Side-chain swaps in a minibinder for a recombinase domain-containing protein

The target is a recombinase domain-containing protein from Piscirickettsiaceae, or possibly one domain of it: MKKALEKWMQQNPEKSMSRGRKSRFTEFETELVELLKAGYTTQKVAQYLNEVEKVPFKKKDGKFVVAALSNYLRDLSEKHGIVRKRGRAAISS

The starting design is a 64-residue minibinder with three helices: SMALIAIYNHAERLKSLLPPGDRDYEDATDVFDKYLRGEISAKDATDLLDELEAYVEIKAAARQ

Structure prediction before any mutation:
Amino acid sequence: MKKALEKWMQQNPEKSMSRGRKSRFTEFETELVELLKAGYTTQKVAQYLNEVEKVPFKKKDGKFVVAALSNYLRDLSEKHGIVRKRGRAAISS
Amino acid sequence: SMALIAIYNHAERLKSLLPPGDRDYEDATDVFDKYLRGEISAKDATDLLDELEAYVEIKAAARQ
Repeated sequence: MKKALEKWMQQNPEKSMSRGRKSRFTEFETELVELLKAGYTTQKVAQYLNEVEKVPFKKKDGKFVVAALSNYLRDLSEKHGIVRKRGRAAISS
Repeated sequence: SMALIAIYNHAERLKSLLPPGDRDYEDATDVFDKYLRGEISAKDATDLLDELEAYVEIKAAARQ
């Protein structure tokens, strides 16, 4: 890619229409809060969403690809004052 | 840069399967925009687009 084009793109990002748009996971907020309070890992939360709520996830190296979900759960934990556990079966992001 | 080109092409490929205004179209735009502004890493952008692709593939299959 031409250097001048790269610089221009960095100065002029495409206008996003996502402002005010809710996460696709918002409809599951109540369930996700309960799963977070119970100490489930992001991978286990993805398993619930995939198996019960039929949310599609791809797998790579035997794990769900969960970047957006991980971001949502971090924000949700902060919003609800939930401290997520570490060092057991839990692996965050 | 190679990462910029790869992330751009990935986002554009997903958007080409969707009408403008579609949720996934706008999500792909957001990921690239955040990467351009330095708000997320190349790895984060790639992971977000890979996750988004699951939704795009379901929509593309349903249209057939």

The site is mostly loops. Binder helix 1 lies against target M1, E6 and M9. Helix 2 follows a target loop from P13 to the positively charged R21 and R24, and helix 3 meets target V55 to K60 and V65 to L69. Every structure and every effect on binding described here is computed, not measured. Each trial starts from the best design so far, and swaps always refer to the binder.

Trial 1, E26F/T29I/E57D, greatly reduces predicted binding. Originally, binder E26 grazes target M17 and R21, T29 rests on target E14, and E57 forms a salt bridge with target K58. The variant cannot be placed reliably on the target. Hydrophobic side chains may suit the charged loop poorly, or the shorter aspartate may fall short of the lysine, but the effects cannot be separated.

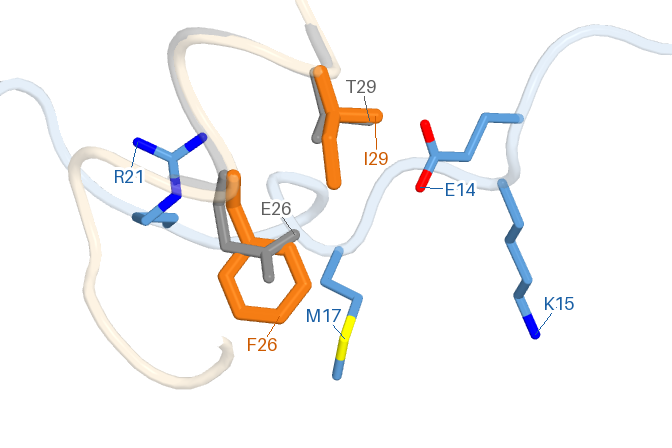
E26F and T29I overlaid on the earlier pose, with old side chains in gray, new ones in orange and target E14, K15, M17 and R21 in blue. Here and below, any dashes link polar atoms that lie close in one sampled model; the description keeps to bonds found in a majority of the models.

Trial 2, R13K/D27A, is predicted to be strongly deleterious and gives no dependable binding arrangement. Binder R13 has no regular partner on the target, whereas D27 pairs with both target R21 and R24. Alanine has no charge to offer these arginines, making D27A the likelier cause.

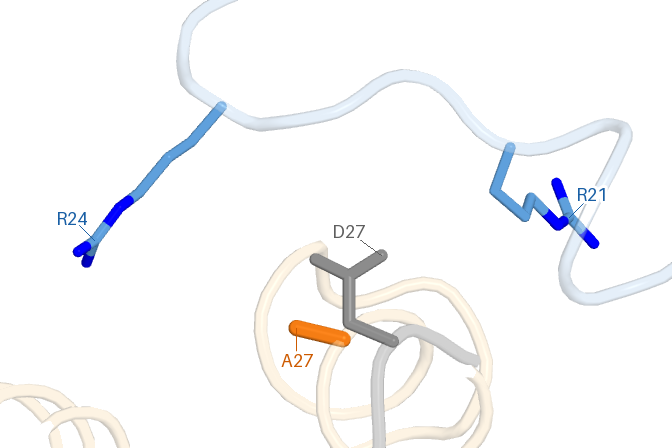
D27A beside target R21 and R24.

Trial 3 makes the single swap E51V, and predicted binding falls sharply. Binder E51 nestles against target V65 to A68 and hydrogen-bonds to the backbone of target A67, A68 and L69. Backbone NH groups at the start of a helix are natural partners for a carboxylate. Valine cannot accept their hydrogen bonds, which probably explains why the variant finds no clear position.

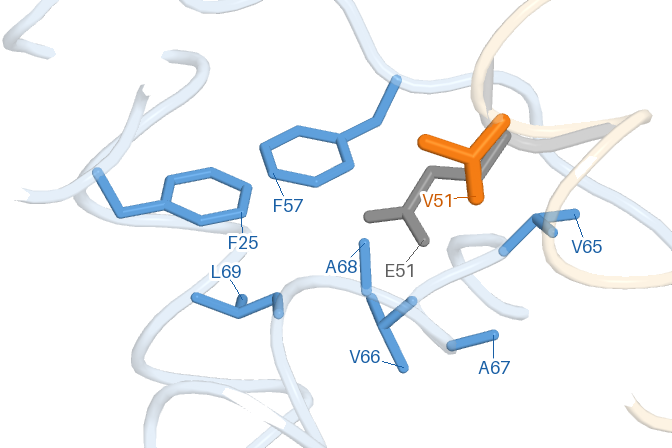
E51V overlaid on the earlier pose, among target F25, F57 and V65 to L69.

In trial 4, R23G/L48F is expected to give a much weaker binder. Binder R23 lies along target R21, S23 and R24, despite sharing the arginines' charge, and hydrogen-bonds to the backbone of target K22. Binder L48 covers target A67 and A68. Glycine removes a side chain and may loosen helix 2, while phenylalanine adds bulk, but the new complex is too uncertain to show which matters.

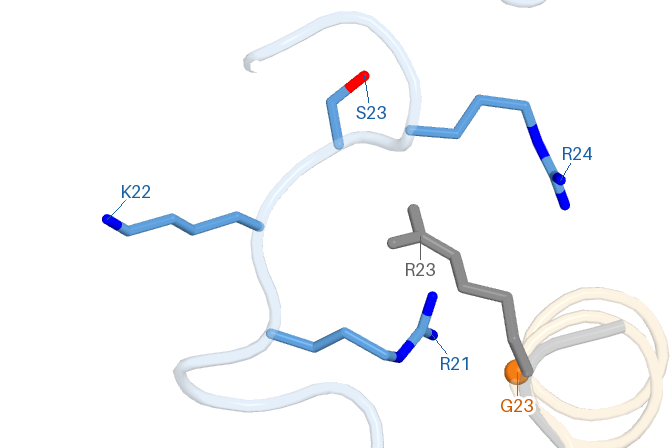
R23G overlaid on the earlier pose, next to target R21 to R24.

Trial 5, E26Q/E51K, also greatly reduces predicted binding, leaving the binder's placement unresolved. Glutamine removes a charge at the lightly engaged position 26. Lysine at 51 offers a positive group to target backbone sites that need an acceptor. Together with E51V, this suggests that the glutamate is hard to replace.

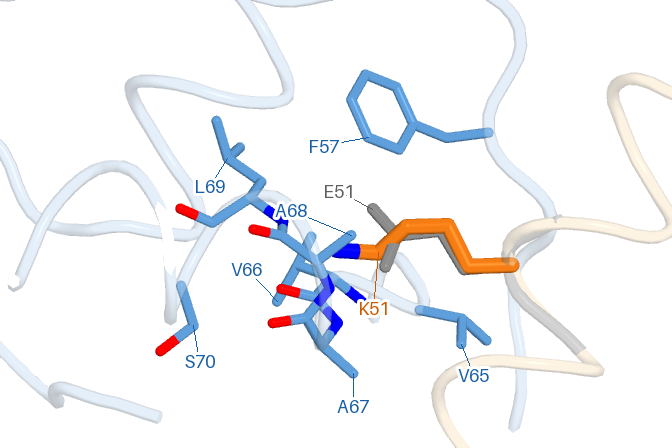
E51K overlaid on the earlier pose, with target F57 and V65 to S70.

Trial 6, R23E/A54P, is predicted to be roughly neutral and is not kept. Binder E23 still touches target R21 and removes the like-charge pairing, but gives up the other contacts of R23. Binder P54 retains alanine's contacts with target P56 and F57 and adds K58. Elsewhere, binder D50 gains a salt bridge to target K58, while binder S1 and L36 lose contacts with target E6 and P13, respectively. Gains and losses may cancel.

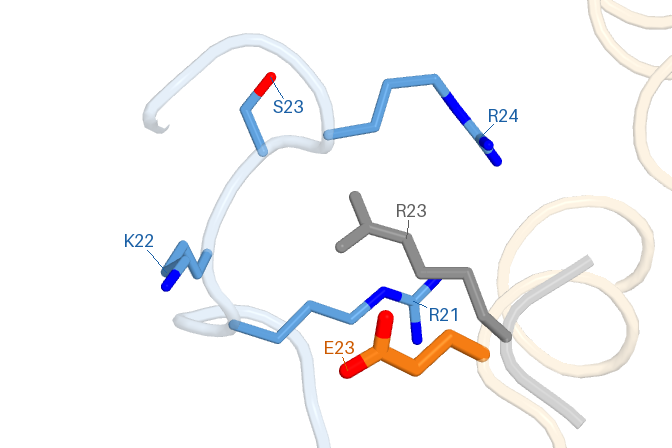
R23E alongside target R21 to R24.

With K15N in trial 7, predicted binding is much reduced. Binder K15 forms a salt bridge with target E14, which also has the negative binder E12 nearby. A short, neutral asparagine may leave that repulsion uncompensated, although there is no trustworthy model of the new complex to confirm it.

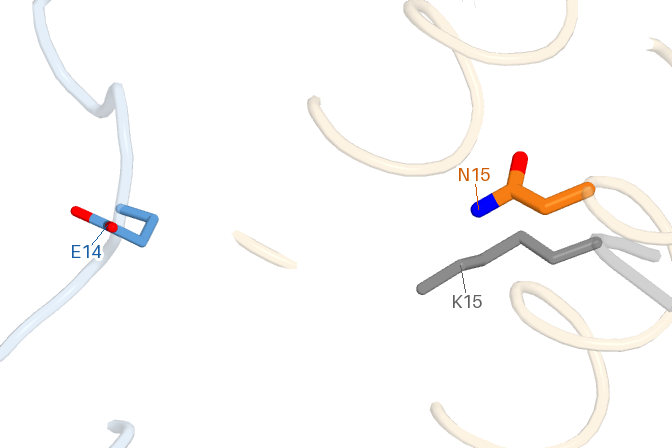
K15N near target E14.

Trial 8, R23S/Y55E, is expected to be a far weaker binder, with no well-defined fit. Serine is probably too short for the contacts of binder R23. Glutamate replaces a ring that lies against target R24, V55 and P56, putting charge on a partly hydrophobic patch. Either swap could be responsible, and the starting design remains the best so far.

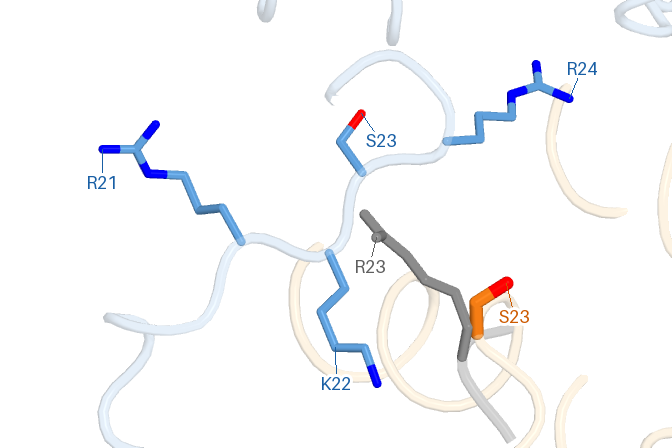
R23S facing target R21 to R24.

Trial 9, L48Y/Y55F, improves predicted binding, and both swaps are carried forward. Binder Y48 covers target A67 and A68 as leucine did, and F55 keeps tyrosine's contacts with target R24, V55 and P56. The like-charge approach of binder E12 to target E14 also disappears. The swapped residues keep their partners, so the contacts explain little. A broad ring may cover the alanines better, or phenylalanine may better suit the valine and proline.

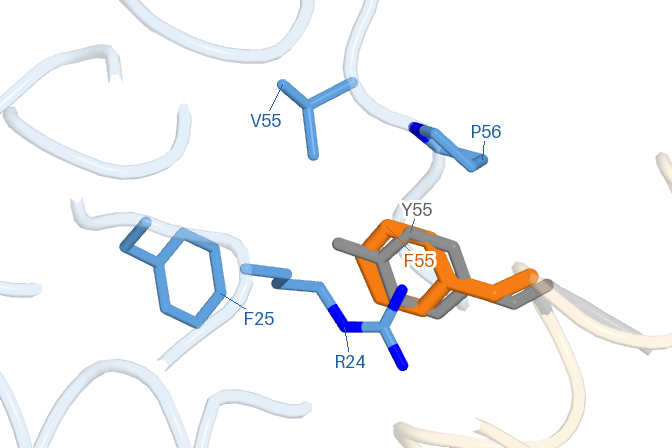
Y55F among target R24, F25, V55 and P56.

Trial 10, H10Y/A54P, is predicted to be beneficial and becomes the best design so far. Binder H10 has no consistent contact, but the longer Y10 hydrogen-bonds to target K58. Binder P54 again adds target K58 to P56 and F57, and binder D50 now leans on target K58 and V65. The gains converge on one lysine, suggesting that surrounding it helps, though neither swap is tested alone.

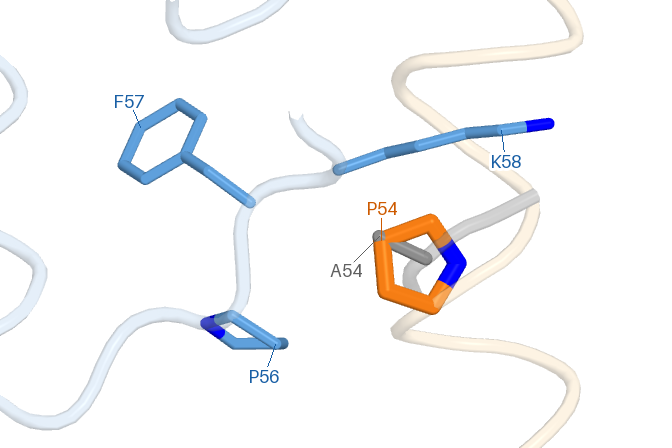
A54P against target P56, F57 and K58.

In trial 11, D27A/D30E/P54I causes a large drop in predicted binding, and no convincing complex emerges. The swaps remove binder D27's salt bridges to target R21 and R24, lengthen D30, which meets target M17 and R21, and replace the proline beside target P56 to K58. Both trials containing D27A have fared badly, which implicates that aspartate without isolating it.

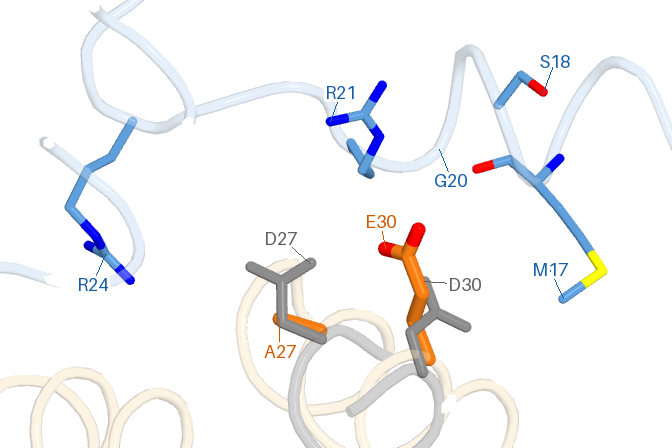
D30E and D27A near target M17, S18, G20, R21 and R24.

Trial 12, K34R/D47L, leaves predicted binding essentially unchanged and is set aside. Binder K34 only skims target S18, and R34 has no lasting contact. Position 47 brushes target V65 and A67 as either aspartate or leucine. Binder R37 comes near the like-charged target R19, but the swapped positions themselves seem too peripheral to matter much.

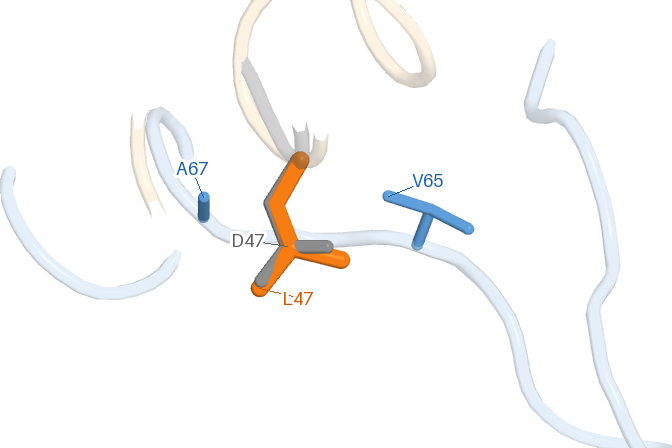
D47L by target V65 and A67, with the old binder overlaid on the new pose.

Trial 13, D47L/I58A/A60L, is expected to be a stronger binder, and all three swaps are kept. Binder L47 still only brushes target V65 and A67, A58 has less contact with target P56 than isoleucine had, and position 60 has no steady partner before or after. Farther away, binder E26 gains a hydrogen bond to the backbone of target M17. The local contacts do not explain the gain. Leucine and alanine favor helices, so a steadier helix 3 is one possibility.

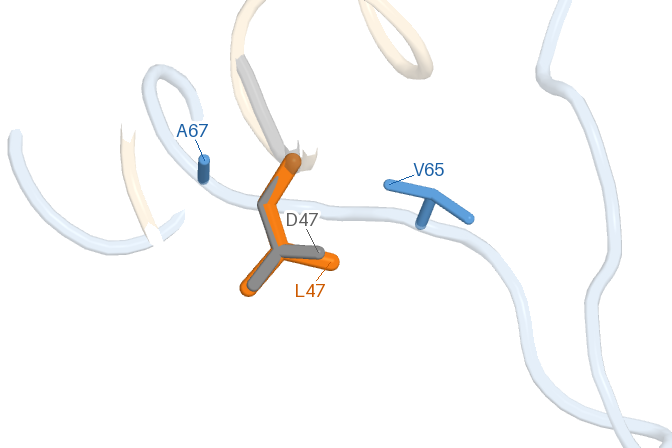
D47L with target V65 and A67, the old binder superimposed on the new pose.

Trial 14, E26R/F55D, is predicted to be highly deleterious. Binder R26 loses glutamate's hold on target M17. Binder D55 makes a salt bridge with target R24 but gives up the ring's packing against target R24, V55 and P56. Binder E51 gains a hydrogen bond to target R24, while binder R23 lets go of target R21 and K22. The new polar contacts apparently cannot make up for these losses.

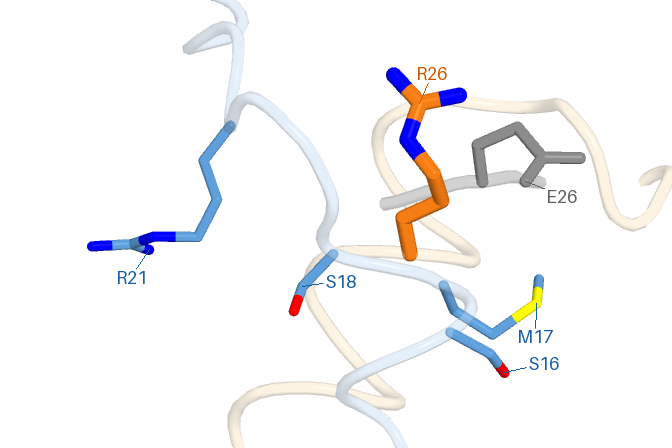
E26R near target S16, M17, S18 and R21.

Trial 15 introduces T29K alone, and predicted binding is improved, so the swap is kept. Like threonine, binder K29 rests on target E14, but it also reaches the backbone of target K15 with a hydrogen bond. Binder D30 gains one to target S16. Meanwhile, binder E26 loses its bond to target M17, and target E14 loses both its salt bridge with binder K15 and its closeness to binder E12. A long, positive side chain plausibly suits this stretch of loop and may take over the role of binder K15.

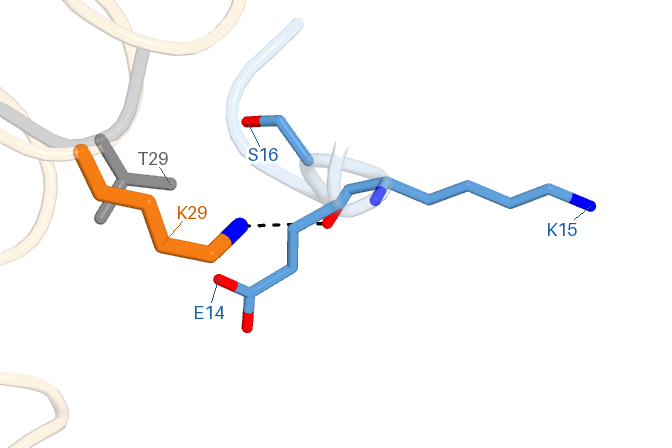
T29K beside target E14, K15 and S16.

Trial 16, R23Q/R37W, reduces predicted binding by a wide margin. Binder Q23 touches only target R24, losing target R21 and the bond to K22. Binder W37 keeps arginine's contact with target P13 and adds E14, and binder E51 gains target V65. However, binder S1, I5 and Y8 lose contacts with target E6, M1 and M9, respectively. Either swap may shift the fit enough to loosen helix 1's hold.

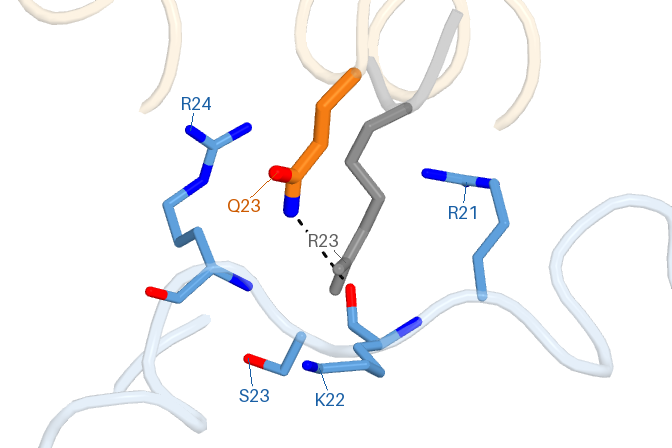
R23Q next to target R21 to R24.

The best design overall comes from trial 15. It carries H10Y/T29K/D47L/L48Y/A54P/Y55F/I58A/A60L and is predicted to bind far better than the start, with a confidently modelled interface: SMALIAIYNYAERLKSLLPPGDRDYEDAKDVFDKYLRGEISAKDATLYLDELEPFVEAKLAARQ

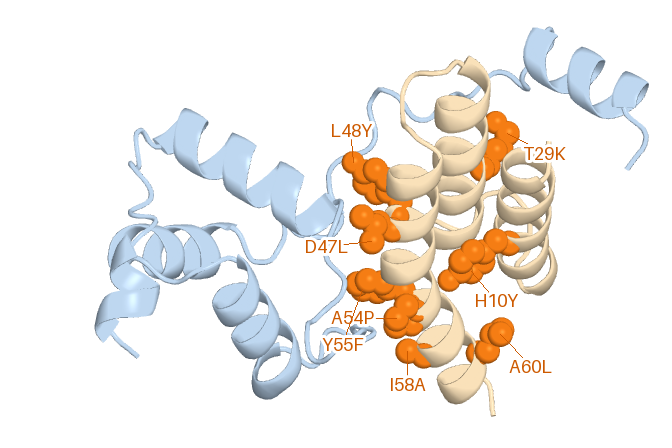
The final complex, with the target in pale blue, the binder in pale orange and side chains that differ from the start as orange spheres.

Against this target, the predictions favor well-placed acidic side chains. The clearest case is binder E51, which accepts hydrogen bonds from the backbone of target A67 to L69. Binder D24, D27 and D30 complement target R21 and R24, while binder D50 and E53 meet the target lysines K58 and K60. Near target E14 the preference reverses, and single swaps support lysine at binder positions 15 and 29.

The predictions also favor rings, although this evidence comes from combined swaps: binder F55 against target R24, F25, V55 and P56, binder Y48 over target A67 and A68 with a hydrogen bond to N71, and binder Y10 and P54 around target K58. Binder L4, I5, Y8, F32 and L36 supply largely hydrophobic packing on the target's first residues, but are never varied.

The changes to avoid, by these predictions, are replacing E51 and stripping positive charge from beside target E14, and probably also removing D27, putting an acid at 55, or giving position 23 a neutral side chain with less reach. A new contact is best judged together with whatever is lost elsewhere in the interface.